The binder covers a mostly helical surface of a Klebsiella peroxidase, where hydrophobic and aromatic side chains lie beside a cluster of charged ones and a loop runs along the edge. The binder itself is a helical miniprotein of 86 residues.

The target sequence, possibly a single domain of the enzyme: MLEQRTLTDKGIFYTPGGLPRAERELAATVTSKINGCIYCASVHARKAAQLAKDETAVDTLLAVTPGENLSDGQSPRWQAEIDAAAALSVTPPGLNARHLAALDEQGLDTLAQLDLLQSAAFFAWANRLMLTLGEPWRE

The starting binder: SPPEQFMLFISDLMDAARHSPRVARLRDRFFDALERRDTARAERLARELIDEVARFMREQGDDLLDPEKVSPKAVAIFWQAYLDAQ

Folding the sequences together gives this model.
């Protein structure tokens, strides 16, 4: 009885693909930046940089000015990942078959693609709650 | 900052629960308290969960998470909202 409820609660904790955490954090960074959650973007970026051992790539992503392509200057794999996460994170969503093909080309199988997109979607949802539950920002 | 520490905890929890049976068991007990609407128990378990995630991360050489800066009440509210939206 209780195990069934627990299994349902574990849904977002289930890890269907082997996408490294650094790349799951990269997706969360992208969506947080798009949604304007500065605290969220900072946390995910710091984690991505630490785990990928690449502060320059993450700093480049965070420094992208409005209107510029978020994935400029990134490796082909990170470009595909950033482009897909960004497309999912805009309204209306622009994620399409070309994004998925680019991820395929970079060696992400279907389950790794799901890990990427789940990270972006979950943390986009979390961004909204964090602004309500967190401490006031600096004035 | 507390908002950064809150989000860091959420992200660390998701990873830690994949690799630590102790974190996974505490998470399960925490979610059970939320399902039952036992708010006092949920907050106590949230405190234990925050502390255990921080301890697990430190065992991995990662001390970015400061458990003292994460509110158990905020954590309980966050996950209750998640469950209620399902």
């Amino acid at each position: 009885m209780l195990e069934q409820r627990t299994l349902t609660d574990k849904g977002i904790f289930y890890t269907p693909g082997g996408l490294p955490r650094a790349e799951r954090e990269l997706a969360a960074t992208v969506t947080s930046k798009i949604n304007g959650c500065i605290y969220c973007a900072s946390v995910h970026a710091r984690k991505a940089a630490q785990l990928a051992k690449d502060e320059t790539a993450v700093d480049t992503l965070l420094a992208v000015t409005p209107g510029e392509n978020l994935s400029d200057g990134q490796s082909p794999r990170w470009q595909a990942e950033i482009d897909a996460a960004a497309a999912l994170s805009v309204t209306p969503p622009g994620l399409n078959a070309r994004h998925l093909a680019a991820l395929d080309e970079q060696g992400l199988d279907t389950l790794a693609q799901l890990d990427l997109l789940q990270s972006a979607a979950f943390f986009a949802w979390a961004n909204r709650l964090m602004l309500t539950l967190g401490e006031p920002w600096r004035e | 900052s507390p908002p950064e520490q809150f989000m860091l905890f959420i992200s660390d929890l998701m990873d830690a629960a994949r690799h630590s049976p102790r974190v996974a068991r505490l998470r399960d007990r925490f979610f059970d308290a939320l399902e039952r609407r036992d708010t006092a128990r949920a907050e106590r378990l949230a405190r234990e969960l925050i502390d255990e995630v921080a301890r697990f991360m430190r065992e991995q050489g990662d001390d970015l998470l400061d458990p003292e800066k994460v509110s158990p009440k905020a954590v309980a509210i966050f996950w209750q909202a998640y469950l209620d939206a399902q």

All structures and effects on binding are computed, and none is measured. Each mutant is made from, and compared with, the incumbent, meaning the best design up to that point.

## F6L

F6L, in the binder's first helix, is predicted to boost binding. The phenylalanine only grazes target M130, whereas leucine packs against both M130 and W137, so the smaller, branched side chain seems to fit this hydrophobic patch better. The mutant becomes the incumbent.

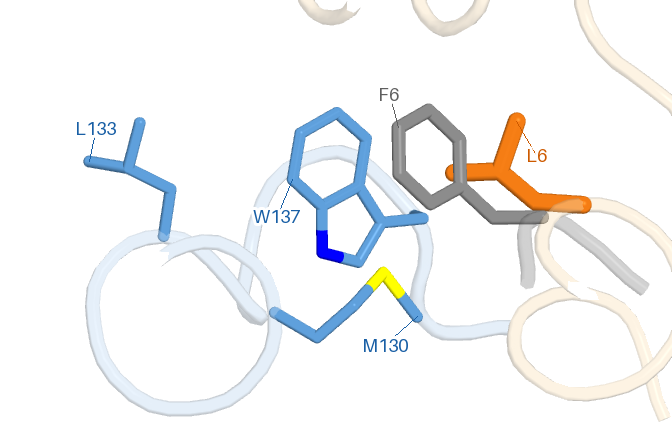
F6L beside target M130, L133 and W137, with the old side chain in gray, the new one in orange and target residues in blue. Only one of the repeated predictions is pictured each time, with dashes for its possible hydrogen bonds; the text goes by what most predictions agree on, which may be fewer bonds.

## S11V

With S11V, predicted binding is weaker. The serine hydrogen-bonds to target R21 and E25. Valine rests against E25 and F123 but keeps only a backbone hydrogen bond to R21, and binder D15 loses its salt bridge to target R24. These charged neighbours probably favor a hydroxyl over a methyl group, and serine stays.

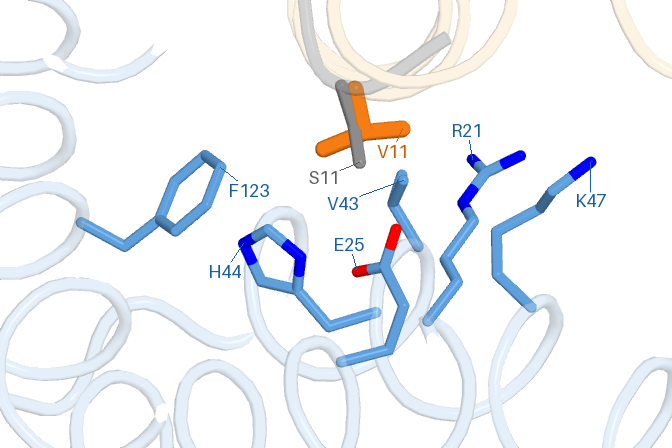
S11V with target R21, E25, H44 and F123.

## E4A and A85L

Predicted affinity falls when E4A and A85L are combined. Binder E4 lies against target Y39 and V43 and hydrogen-bonds to S42, while alanine hardly reaches this surface. In the fourth helix, L85 packs on target W125, which A85 only brushed. The loss at position 4 may outweigh that gain, but the changes are not tested apart. Neither is kept.

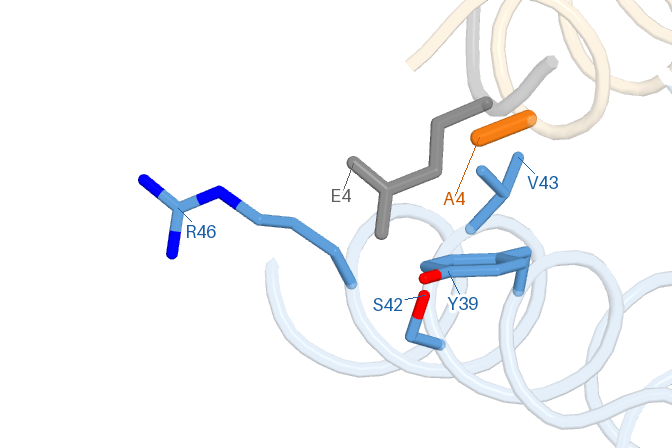
E4A with target Y39, S42, V43 and R46.

## M14E

M14E is predicted to diminish binding greatly. The methionine sits among target I12, F13, F122 and F123. Glutamate gives up this packing for a salt bridge with target R24, and binder L13 loses touch with target F13. An ion pair is apparently poor compensation for vacating a hydrophobic pocket, and methionine is retained.

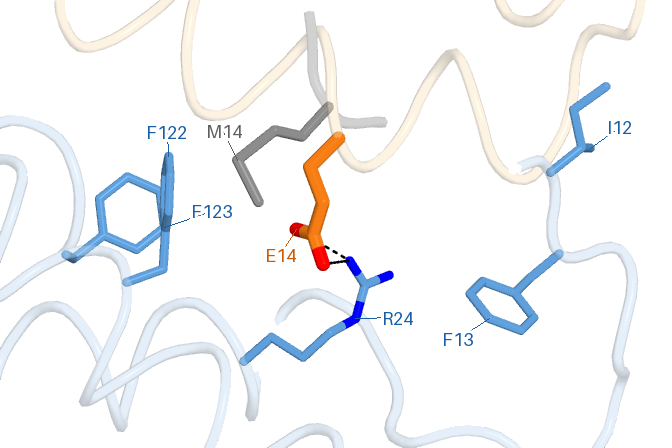
M14E with target I12, F13, R24, F122 and F123.

## A17V and L64D

Together, A17V and L64D have a positive predicted effect. Valine, like the alanine before it, packs on target F13, but offers more nonpolar surface. In a binder loop, L64 leans on target R46, whereas D64 forms salt bridges with R46 and K47 and a hydrogen bond with Q50. Binder R18 also gains a salt bridge to target D115. Either change could be responsible, and both enter the incumbent.

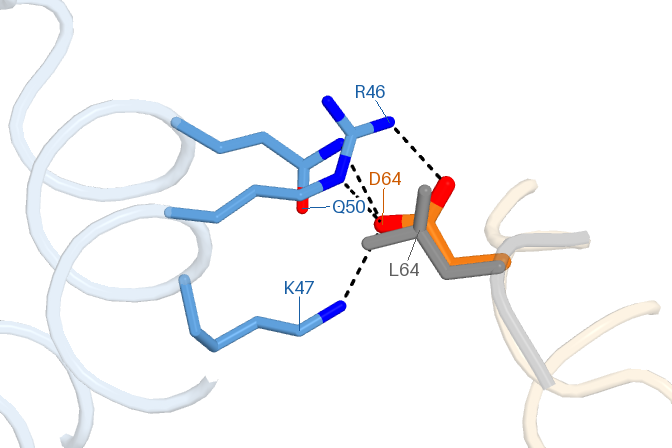
L64D with target R46, K47 and Q50.

## S11L

Predicted binding is much weaker with S11L. Leucine presses against target E25, H44 and F123, but the serine's hydrogen bonds to R21 and E25 are gone. As with valine, a nonpolar group likely leaves these charges unsatisfied, and the extra bulk may add crowding. The mutant is discarded.

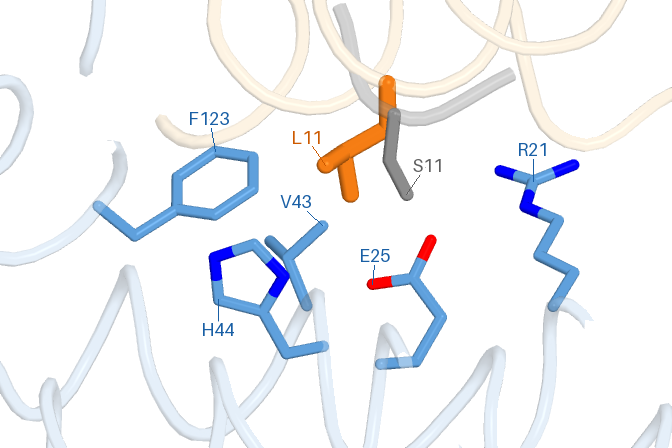
S11L with target R21, E25, H44 and F123.

## E35F and M57N

Combining E35F with M57N makes predicted affinity fall sharply. Position 35, in the second helix, has no stable contact with the target in either form, and asparagine in the third helix loses only M57's faint touch on target R21. Elsewhere, the salt bridges from binder R18 to target D115 and binder D64 to target K47 disappear, though other contacts form. The contacts give no clear explanation for so large a drop, and both changes are rejected.

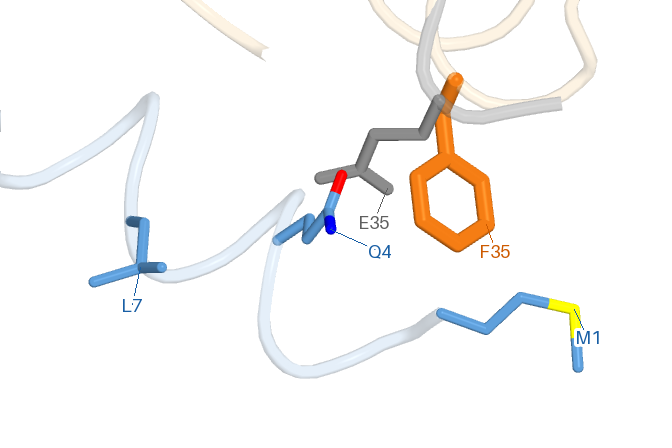
E35F with target M1, Q4 and L7.

## L6W and R18K

The predicted effect of L6W with R18K is strongly negative. Tryptophan keeps the contact with target M130 but loses W137, echoing the earlier phenylalanine. Lysine preserves arginine's salt bridge to target D115 and its position near the like-charged R24, but no longer packs on P16. A poor aromatic fit at position 6 is plausible, although the lysine may share the blame. The incumbent stands.

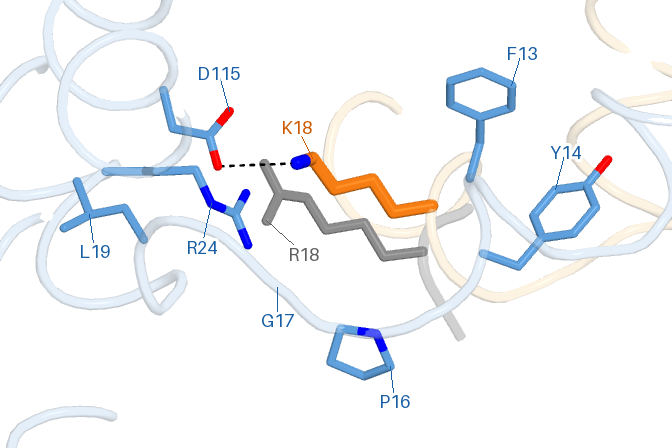
R18K with target P16, R24 and D115.

## P2K

P2K leaves predicted binding essentially unchanged. The proline skims target W137, while lysine lies against target E139 without forming a salt bridge. This exchange of peripheral contacts seems to matter little, and it is not adopted.

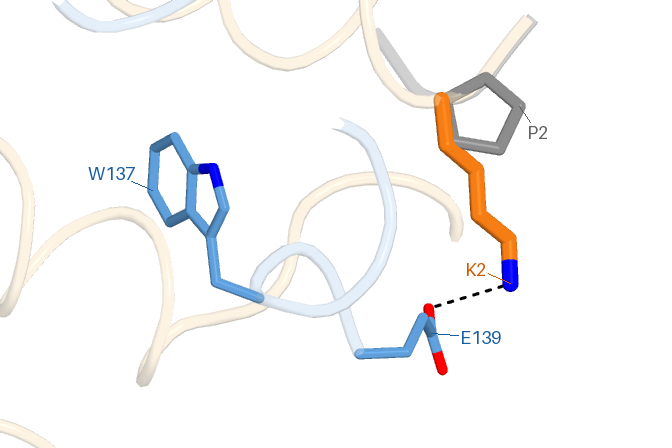
P2K with target W137 and E139.

## I77A

Predicted affinity rises with I77A, in the fourth helix. Isoleucine packs on target W137, whereas alanine makes no lasting target contact, and binder S11 now packs on target F123. The lost contact does not itself explain a gain, but removing bulk may let the binder settle more comfortably. This mutant is the new incumbent.

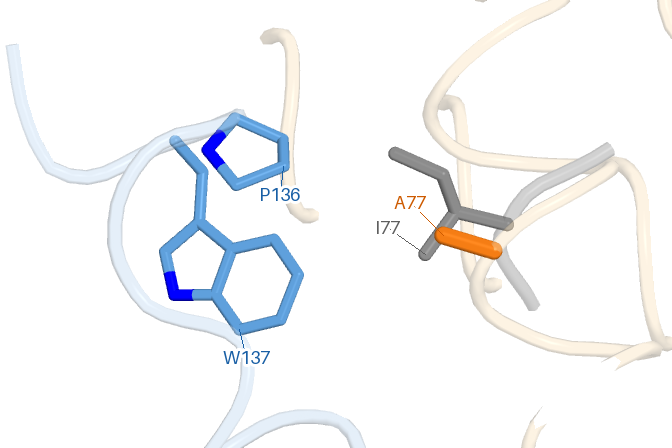
I77A with target P136 and W137.

## M14W

M14W is predicted to diminish binding. Tryptophan retains methionine's contacts with target I12, F13 and F122 and extends to R24, Q118, S119 and F123. However, binder R27 and F31 lose target F13, and binder Y82 loses target I12. The large ring seems to displace its neighbours, which suggests that this pocket selects for size as well as hydrophobicity. Methionine stays.

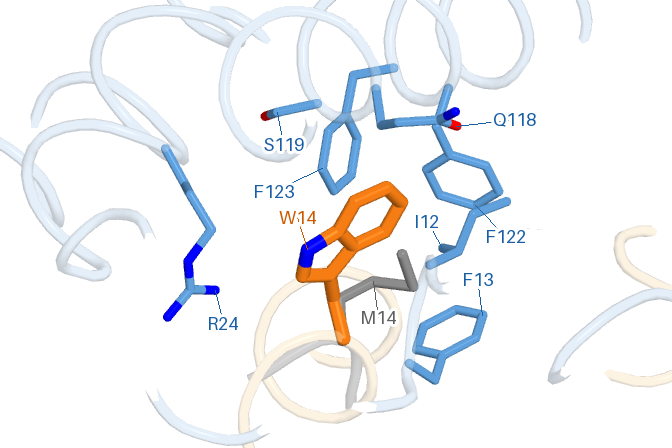
M14W with target I12, F13, R24, F122 and F123.

## M7E

The predicted effect of M7E is neutral. Methionine packs on target C40, V43, H44, F123, A126 and M130. Glutamate loses A126 and M130 but keeps the rest and adds a hydrogen bond to H44. That polar partner may explain why a charge is tolerated here but not at position 14. With nothing gained, M7 remains.

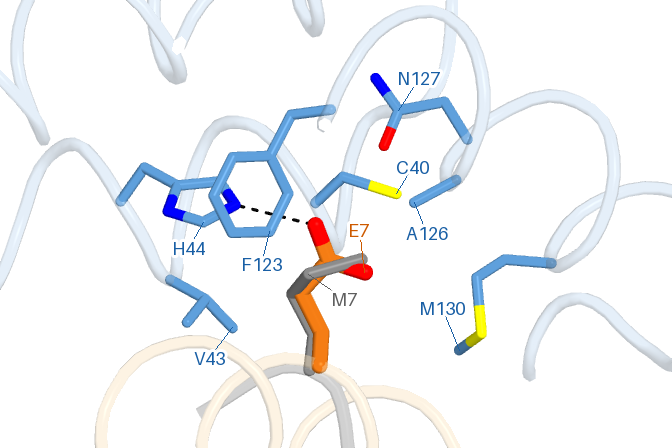
M7E with target C40, V43, H44, F123, A126 and M130.

## E35L

Predicted affinity holds steady with E35L, which is not kept. Neither residue engages the target consistently. The glutamate is thus dispensable, so the earlier drop with E35F and M57N more likely reflects the phenylalanine ring, the change at 57, or their combination.

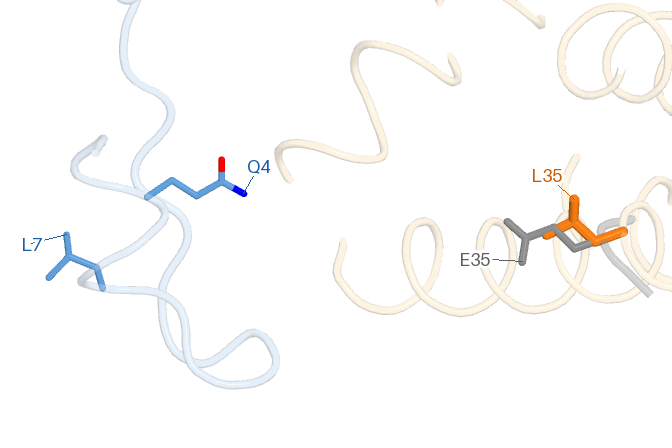
E35L with target Q4 and L7.

## R36K

R36K makes no appreciable difference to predicted binding. The change conserves a positive charge in the second helix, and neither side chain has a persistent target contact. The incumbent keeps arginine.

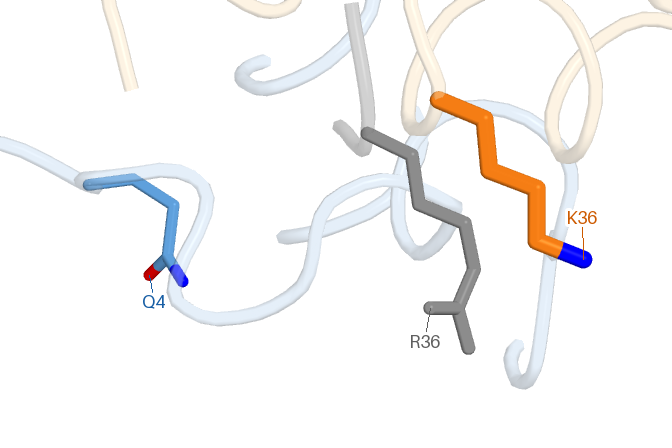
R36K with target Q4.

## D64A

With D64A, predicted binding is about the same. Alanine gives up the salt bridges to target R46 and K47 and the hydrogen bond to Q50, so these bonds seem to add little, perhaps because water competes for them. The earlier gain may therefore owe more to A17V or to the removal of leucine. D64 remains in place.

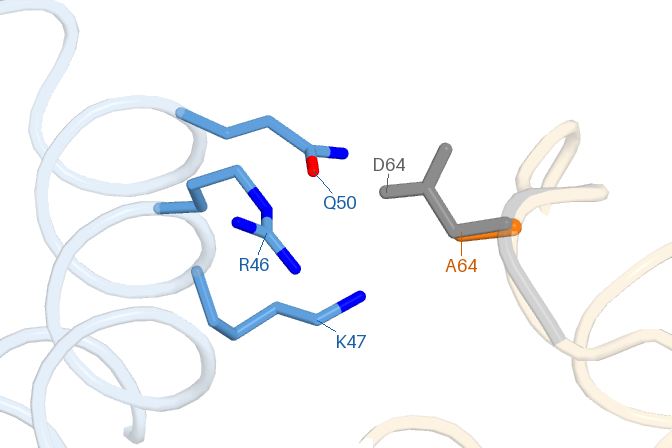
D64A with target R46, K47 and Q50.

## R27V

Predicted affinity neither rises nor falls appreciably with R27V. Both side chains pack on target F13 from the second helix, suggesting that this contact needs nonpolar surface and not a charge. The change is not carried forward.

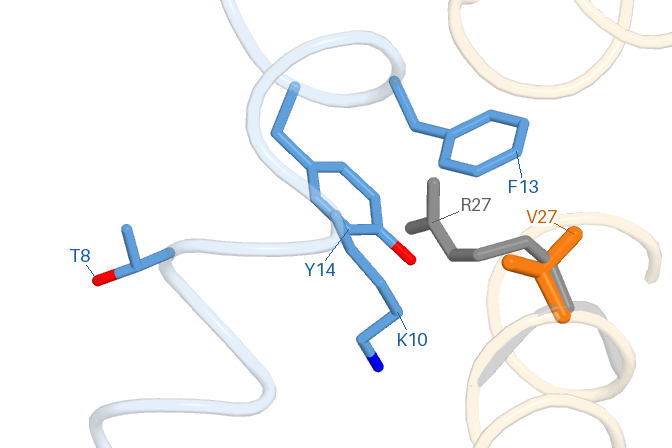
R27V with target F13 and Y14.

## D62P

D62P has a negligible predicted effect. Proline loses the aspartate's salt bridge and only grazes target K47, but neighbouring binder D63 takes over the pairing. The acidic loop appears able to compensate, and the incumbent is unchanged.

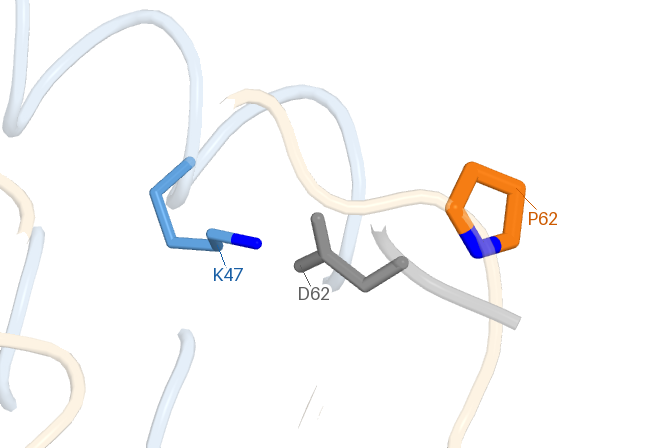
D62P with target K47.

## M57Y and D64H

M57Y with D64H leaves predicted binding level with the incumbent. Tyrosine turns a marginal contact with target R21 into a hydrogen bond, while histidine loses the aspartate's bonds and just reaches target K47 and Q50. The effects could cancel, but since D64A is also neutral, both may simply be small. Neither change is retained.

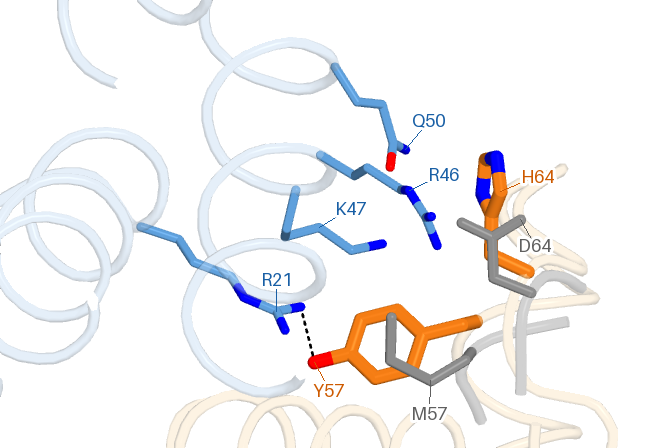
M57Y and D64H with target R21, R46, K47 and Q50.

## F31Y

For F31Y, the predicted effect is close to nil. Phenylalanine packs on target F13, whereas tyrosine makes no stable contact. Binder V17 and R27 also lose F13, and binder M14 loses target I12. The contacts do not explain why these losses cost so little, and F31 is kept.

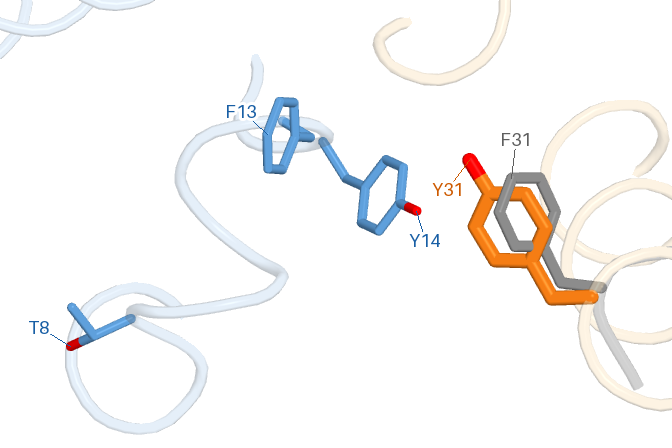
F31Y with target T8, F13 and Y14.

## What the target favors

The best design carries F6L, A17V, L64D and I77A. Its predicted binding is much stronger than that of the starting binder, and its interface is modelled with confidence.

Its sequence: SPPEQLMLFISDLMDAVRHSPRVARLRDRFFDALERRDTARAERLARELIDEVARFMREQGDDDLDPEKVSPKAVAAFWQAYLDAQ

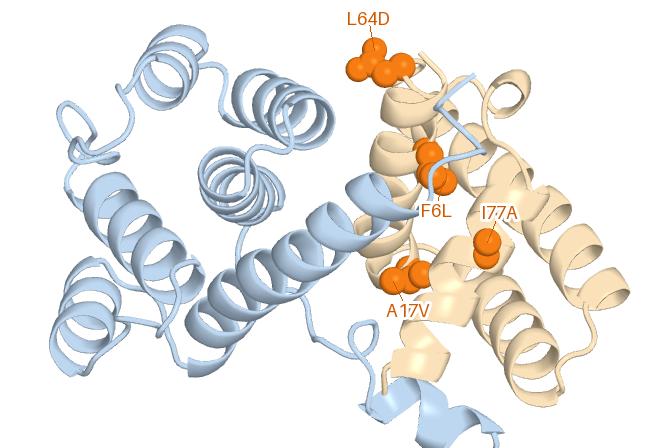
The whole final complex, with the target in pale blue, the binder in pale orange and side chains that differ from the start as orange spheres.

The predictions favor an interface carried by the binder's first helix. Position 14 suits a flexible hydrophobic residue such as methionine against target I12, F13 and F122. Position 11 suits a small hydrogen-bonding residue, serine, facing target R21 and E25. Leucine is favored at position 6 against target M130 and W137, while position 7 accepts methionine or glutamate beside target H44. Binder E4, V17 and R18 are reasonable to keep, although they are varied only alongside other changes.

In the fourth helix, the predictions prefer alanine to isoleucine at 77. Binder F78, W79 and Y82 supply aromatic packing around target F122, but their contribution is untested. The loop charges at 62 and 64 appear individually dispensable, and positions 2, 27, 31 and 36 tolerate the changes tried.

The predictions argue against larger nonpolar residues at 11, a negative charge or a bulky ring at 14, aromatics at 6, and the pairing of E35F with M57N. On this surface, they favor side chains matched in size and polarity to their site over those that merely add contacts.